# Designing a minibinder for H-NS

The target is the DNA-binding protein H-NS from Burkholderiaceae.

Target sequence: MSTYLKLKTELATLDREIDIALAKEKAGAIREIQARMEEWHIPLHDLQEAPGRRRPRVRQTGAQEPKYRDPSSGATWSGRGRAPGWMAGKARAAFAIAPPANAVADSR

Starting binder: SRRSLSREDRRFRELLLRAEDLYRDFRRRMARARSDSERRSVVLDFMREARELFRAYGPSERQLAEQIRIFRDLLREYFS

The predicted pose of the binder on its target:
Amino acid sequence: MSTYLKLKTELATLDREIDIALAKEKAGAIREIQARMEEWHIPLHDLQEAPGRRRPRVRQTGAQEPKYRDPSSGATWSGRGRAPGWMAGKARAAFAIAPPANAVADSR
Amino acid sequence: SRRSLSREDRRFRELLLRAEDLYRDFRRRMARARSDSERRSVVLDFMREARELFRAYGPSERQLAEQIRIFRDLLREYFS
């Protein structure tokens, strides 16, 4: 078996380990939330009061409603994580779709 | 492909900028992490995004070996 193929196989094993680790971290976070709900006597009903999902203030791991848009290319950015290159060196307010004060007021 | 301002040239540049941002963000987030749970989350985000970037570039044997070493070290240190 070629060295390159062996390396790709090993990387695939590590990829599976990464995905398992992610699932375990998420499950642990969910269990901690549930334990807090029990401790503080928060019934599930209080979280489901509004029909459909309210936007929680906790972070999401992936896609979010975009906060900024590049008018030249149409690219969007959620405001989470790294600023895209099309915003480098420029005021974020110039790209805001809806200028919310609390989205990414550079508190990082 | 050899189109004028080709889609591939823009995509390649975008991937390079993302890689640069990824490493800088990883180092900054690790330096600011306050708990083991937060460190593990930062490491996982980094490994997932690095994996995607390496797939997009078609890595050499050397790059694959380096990526494997980095991932193995991170998994061992933070998820043993």
């Amino acid at each position: 078996m070629s060295t390159y193929l062996k390396l790709k196989t090993e990387l695939a094993t590590l990829d599976r380990e990464i995905d398992i680790a992610l699932a375990k971290e998420k499950a642990g976070a969910i269990r901690e939330i549930q334990a807090r709900m029990e401790e503080w006597h928060i019934p599930l009903h209080d979280l489901q009061e509004a029909p459909g999902r309210r936007r929680p203030r906790v972070r999401q791991t992936g896609a979010q409603e975009p906060k900024y848009r590049d008018p030249s290319s149409g690219a969007t950015w959620s405001g989470r994580g790294r600023a895209p290159g099309w915003m480098a060196g420029k005021a974020r307010a110039a790209f805001a779709i809806a200028p919310p004060a609390n989205a990414v007021a550079d508190s990082r | 492909s050899r189109r004028s301002l080709s889609r591939e040239d823009r995509r390649f540049r975008e991937l390079l900028l993302r890689a640069e941002d990824l490493y800088r963000d990883f180092r900054r987030r690790m330096a600011r992490a306050r708990s083991d749970s937060e460190r593990r989350s930062v490491v996982l985000d980094f490994m997932r995004e690095a994996r995607e970037l390496f797939r997009a570039y078609g890595p050499s044997e050397r790059q694959l070996a380096e990526q494997i070493r980095i991932f193995r070290d991170l998994l061992r240190e933070y998820f043993s």

Every structure here is a computed model, and every binding outcome is a prediction rather than a measurement.

## Step 1: Asp21Val, Arg51Tyr and Leu75Asp

True or false: with these edits, the binder holds the target about as well as before?

False; it is predicted to bind worse. The edits touch each of the binder's three helices, but neither version docks convincingly, so contacts cannot explain the drop. The starting design remains the incumbent, our best so far.

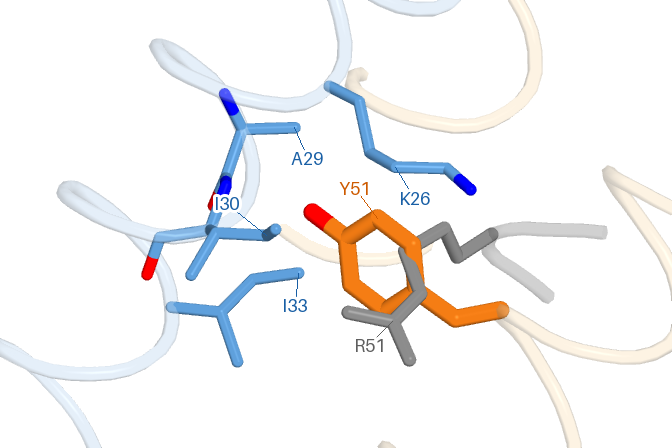
Arg51Tyr near target Lys26, Ala29, Ile30 and Ile33, with the old side chain overlaid in gray, the new one orange and target residues blue. Only one of the repeated predictions is pictured each time, with dashes for its possible hydrogen bonds; the discussion ignores those that don't recur across predictions.

## Step 2: Asp25Leu, Glu61Met and Arg72Ser

Are these three edits worth making?

Probably not; binding is predicted to fall. Three charged binder residues become neutral, and the model still finds no reliable placement to interpret. The incumbent stays.

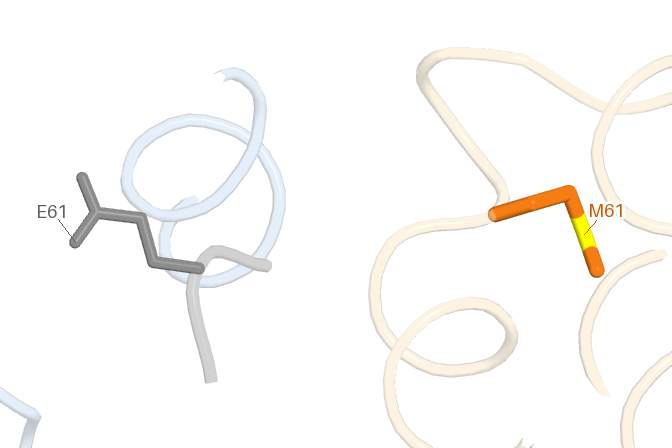
Glu61Met, with no target residue close enough to draw.

## Step 3: Leu44Met and Ile68Tyr

How would this pair change engagement with the target?

It weakens predicted engagement and is dropped. Helix 2 gets a more flexible side chain and helix 3 a bulkier one, but docking remains too uncertain to blame either.

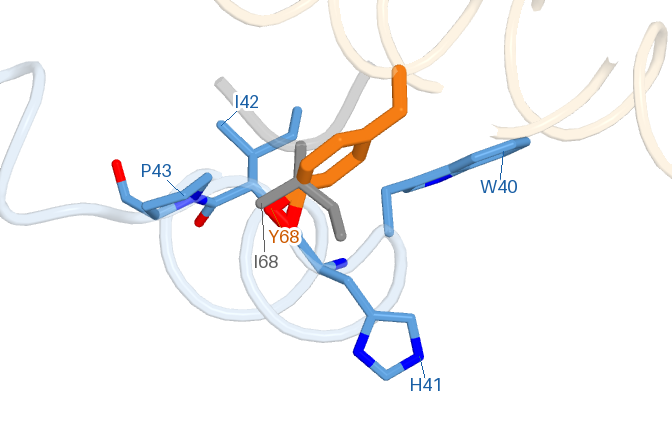
Ile68Tyr near target Trp40, His41, Ile42 and Pro43.

## Step 4: Glu61Tyr and Ile68Tyr

Would a binder with these two tyrosines roughly match the incumbent?

No, its predicted binding is worse. The extra aromatic surface on helix 3 yields no trustworthy complex, and the starting design stands.

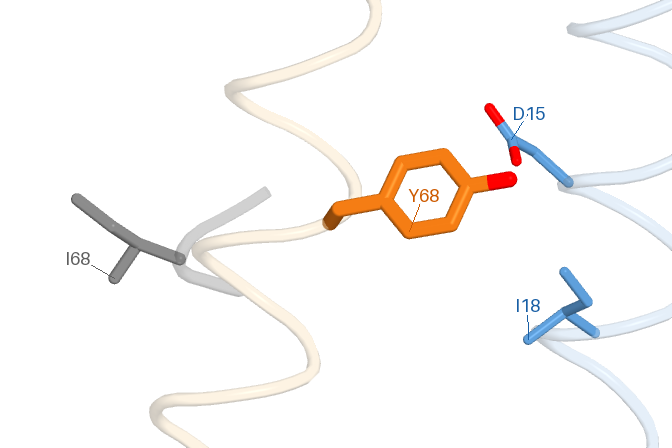
Ile68Tyr near target Asp15 and Ile18.

## Step 5: Ile68Val

Is removing a single carbon worth it?

Probably, yes: a gain in binding is predicted. A well-defined complex appears, with binder Val68 on helix 3 nestled against target Glu10, Leu11 and Leu14. Valine is hydrophobic like isoleucine but shorter, which may let the helices sit closer. This becomes the incumbent.

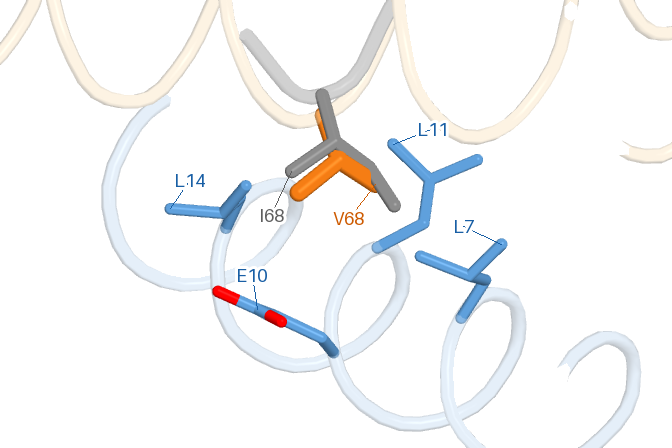
Ile68Val among target Leu7, Glu10, Leu11 and Leu14.

## Step 6: Arg72Tyr

What would this edit do to the binder's grip?

The predicted grip weakens sharply. Binder Arg72, one turn along from Val68, forms a salt bridge with target Glu10 and lies against Leu14. Tyrosine offers bulk without positive charge, and the docking becomes unreliable. We keep arginine.

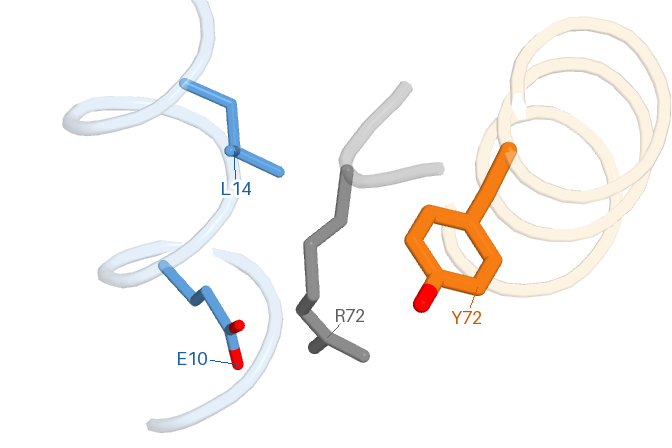
Arg72Tyr overlaid on the earlier complex, beside target Glu10 and Leu14.

## Step 7: Val68Pro

Is proline about as good as valine here?

No, predicted binding is far worse. Valine's contacts with target Glu10, Leu11 and Leu14 give way to an uncertain placement. Proline cannot donate a backbone hydrogen bond and probably distorts helix 3. Valine stays.

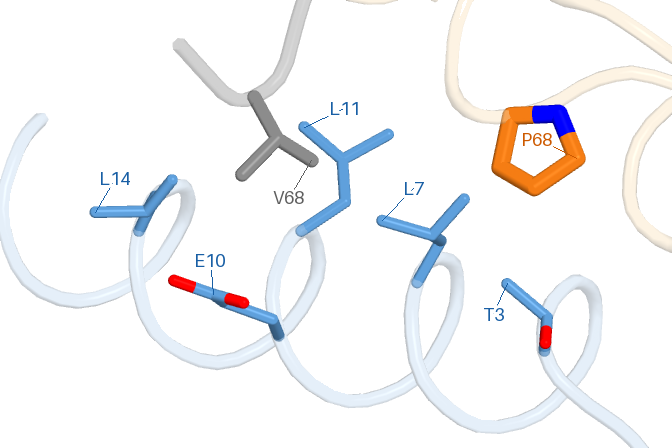
Val68Pro overlaid on the earlier complex, near target Leu7, Glu10, Leu11 and Leu14.

## Step 8: Phe79Leu

Does this swap pay off?

Probably not; a steep fall in binding is predicted. Binder Phe79, at the end of helix 3, rests on target Ala21 and Glu25, while the leucine variant has no dependable docking. A broad ring may cover the surface around that small alanine better, so it stays.

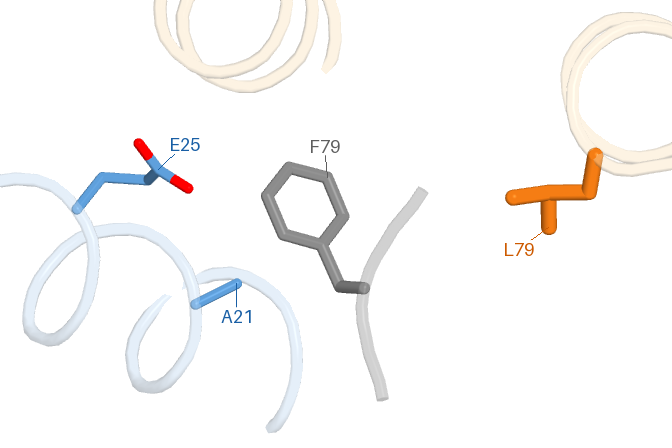
Phe79Leu overlaid on the earlier complex, beside target Ala21 and Glu25.

## Step 9: Arg72Ala

How would alanine here affect engagement?

It greatly weakens predicted engagement. Alanine cannot replace arginine's bridge to target Glu10 or its reach to Leu14, and no clear complex emerges. With both large and small neutral replacements faring badly, charge looks important. The incumbent holds.

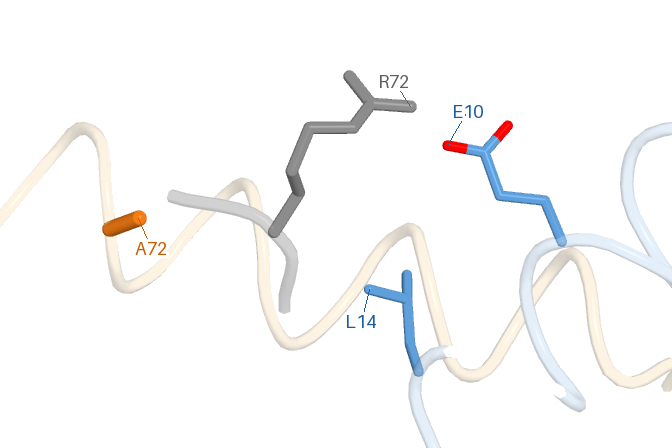
Arg72Ala overlaid on the earlier complex, beside target Glu10 and Leu14.

## Step 10: Met47Leu, Arg48Phe and Ala50Arg

True or false: these helix 2 edits leave binding about the same?

False; the variant is predicted to bind far better. Binder Leu47 keeps methionine's contact with target Ile18. Phe48 gives up arginine's contact with target Leu22, and neither it nor position 50 touches the target consistently. Elsewhere, binder Leu64 gains target Leu11, while binder Glu61 loses a hydrogen bond to the backbone of target Tyr4.

These contacts hardly explain so large a gain, and no edit can take sole credit. All three carry forward.

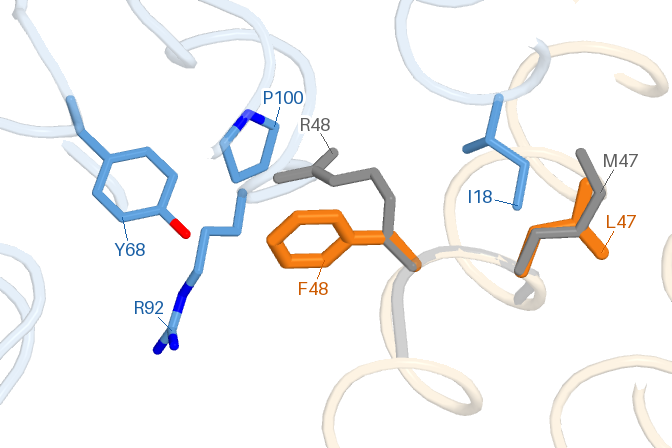
Arg48Phe and Met47Leu, shown with target Ile18, Tyr68, Arg92 and Pro100.

## Step 11: Leu44Thr and Phe48Leu

Is this pair worth adopting?

Probably not; predicted binding drops heavily. Binder Leu44 spans target Ala21, Leu22 and Glu25, whereas the shorter, more polar threonine reaches only Leu22. The new Leu48 also meets Leu22, but binder Leu64 loses target Leu11. Thinner packing is a plausible cause, and both edits are discarded.

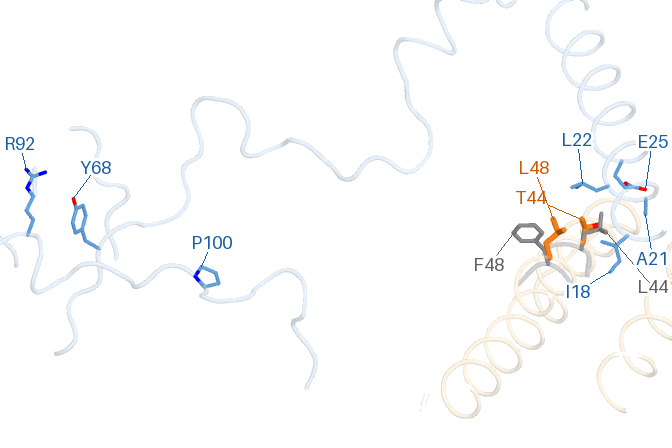
Leu44Thr and Phe48Leu, with target Ile18, Ala21, Leu22 and Glu25.

## Step 12: Leu44Ile, Phe71Ala and Leu75Glu

How would this trio change engagement?

Predicted engagement is much weaker. Binder Ile44 retains only target Leu22. Binder Phe71 covers target Leu11, Leu14 and Ile18, but alanine keeps just Leu14. Binder Leu75 lies on target Leu14, Glu17 and Ile18; glutamate instead puts a negative charge beside Glu17.

The binder shifts, and its Leu64 and Val68 each lose a contact. Its Arg50 gains target Leu11 and Asp15, and its Glu61 regains the hydrogen bond, apparently too little to offset lost packing and repulsion. The incumbent stays.

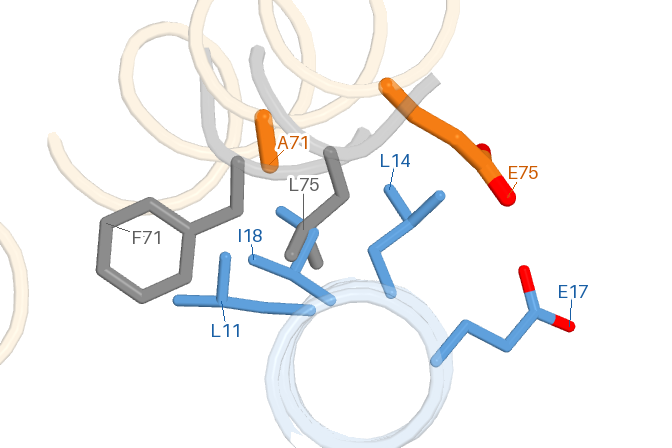
Phe71Ala and Leu75Glu, facing target Leu11, Leu14, Glu17 and Ile18.

## Step 13: Tyr23Leu and Phe71Val

Do this variant and the incumbent bind about equally?

Yes, they are predicted to be about level. Binder position 23, on helix 1, makes no lasting target contact either way. Binder Val71 lets go of target Leu11 but keeps Leu14 and Ile18, suggesting that the ring is dispensable. Without a gain, neither edit is adopted.

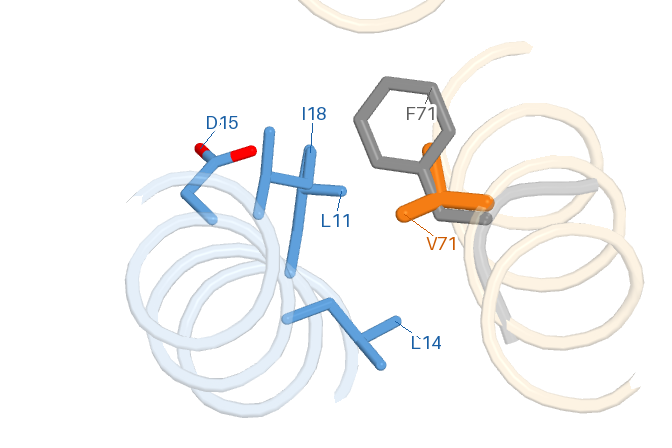
Phe71Val near target Leu11, Leu14, Asp15 and Ile18.

## Step 14: Arg72Leu and Leu75Phe

Are these helix 3 edits worthwhile?

Probably not; binding is expected to fall a long way, and the docking turns uncertain. Leucine cannot form arginine's salt bridge with target Glu10, and phenylalanine may crowd the site that binder Leu75 fills beside target Leu14, Glu17 and Ile18. Since losing Arg72 alone is costly, Phe75 is hard to judge. Neither is kept.

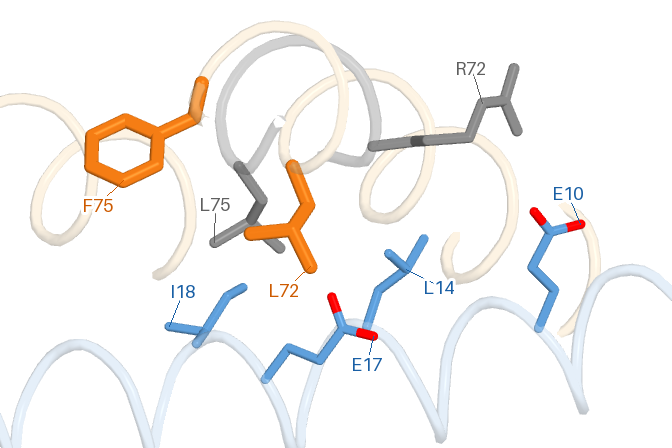
Leu75Phe and Arg72Leu overlaid on the earlier complex, with target Glu10, Leu14, Glu17 and Ile18.

## Step 15: Leu44Met, Asp45Glu and Leu47Ile

What do three conservative swaps do to engagement?

They weaken it markedly in the prediction. Binder Met44 loses target Ala21 and Glu25, as threonine and isoleucine do, while position 45 stays out of steady contact. Binder Ile47 and Phe79 both pick up target Leu22, but binder Arg40 and Arg51 stop packing against target Glu25 and Asp15, respectively. Leucine's shape may suit position 44 best, though it is never changed alone. The incumbent stands.

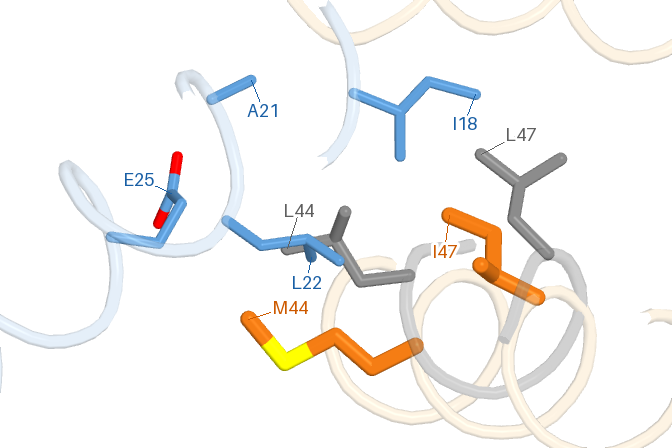
Leu44Met and Leu47Ile, with target Ile18, Ala21, Leu22 and Glu25.

## Step 16: Arg51Ile, Glu61His and Val68Ile

True or false: this variant roughly ties the incumbent?

False; it is predicted to bind far worse, with no credible docking. Binder Arg51 forms salt bridges with target Asp15 and Asp19 and hydrogen-bonds to Asp15's backbone, which isoleucine's side chain cannot do. Binder Glu61 had rested on target Thr3 and Tyr4, and Ile68 reverses step 5. Any of these could contribute, and all are dropped.

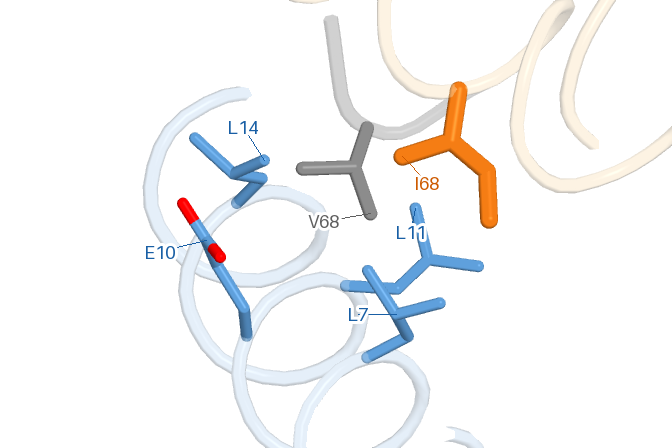
Val68Ile overlaid on the earlier complex, near target Leu7, Glu10, Leu11 and Leu14.

## Step 17: Tyr23Asp and Phe71Val

Is this combination worth taking?

Probably, yes; predicted binding improves. Binder Val71 again keeps target Leu14 and Ile18 while releasing Leu11. The binder shifts, giving its Arg55 a salt bridge with target Asp15, while its Leu64 and Leu75 lose target Leu11 and Leu14, respectively.

Only position 23 differs from step 13, so aspartate outdoes leucine there. It has no steady target contact, so the effect is presumably indirect. Both edits join the incumbent.

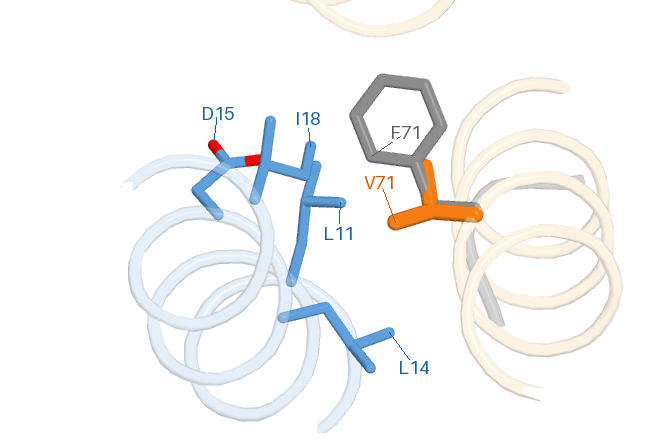
Phe71Val beside target Leu11, Leu14, Asp15 and Ile18.

## Step 18: Arg51Leu and Glu61Asn

How would these edits alter engagement?

Predicted engagement drops sharply, and the placement becomes unreliable. Leucine cannot supply binder Arg51's bonds to target Asp15 and Asp19, and asparagine is shorter than the glutamate touching target Thr3 and Tyr4. Both positions change together, as in step 16, so their effects remain entangled. The incumbent stays.

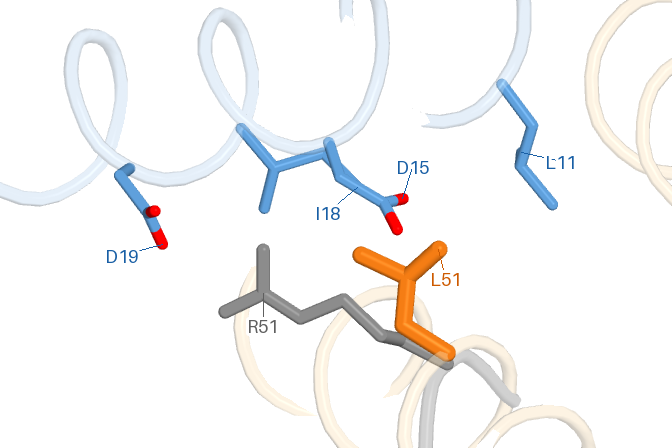
Arg51Leu overlaid on the earlier complex, near target Leu11, Asp15, Ile18 and Asp19.

## What this target wants

The best design comes from step 17 and carries Tyr23Asp, Met47Leu, Arg48Phe, Ala50Arg, Ile68Val and Phe71Val. It docks confidently and is predicted to bind far better than the start.

Final binder: SRRSLSREDRRFRELLLRAEDLDRDFRRRMARARSDSERRSVVLDFLFERRELFRAYGPSERQLAEQVRIVRDLLREYFS

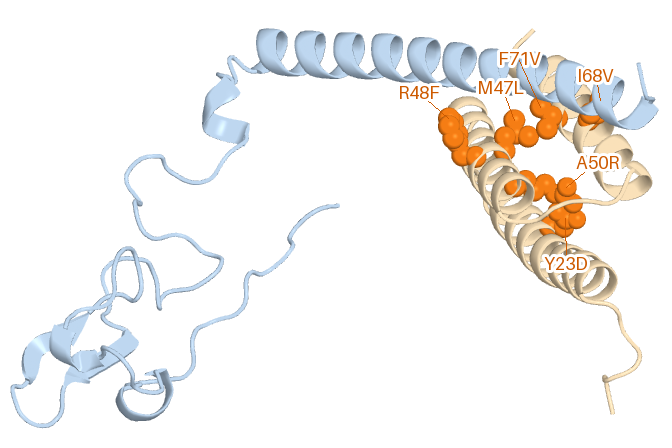
The final complex, with the target pale blue, the binder pale orange and side chains that differ from the start as orange spheres.

The predictions favor laying binder helices 2 and 3 along the target's helical stripe of Leu7, Leu11, Leu14, Ile18, Ala21 and Leu22. The binder's hydrophobic side chains need the right sizes: compact valine at 68, valine or phenylalanine at 71, leucine at 44 and 75, and a ring at 79. Its Leu47 and Phe48 cover target Ile18 in the final model, while its Pro59, Glu61 and Leu64 meet target Tyr4.

The stripe's acidic border favors arginine. Binder Arg72 pairs with target Glu10, Arg51 with Asp19, Arg55 with Asp15 and Arg40 with Glu25, and Arg72 has the most direct support.

The models argue against neutral residues at binder position 72, anything bulkier than valine or helix-breaking at 68, and shrinking Phe79 to leucine. Less certainly, since these changes come bundled with others, they discourage replacing binder Leu44 or Arg51, or placing an acid at 75 beside target Glu17.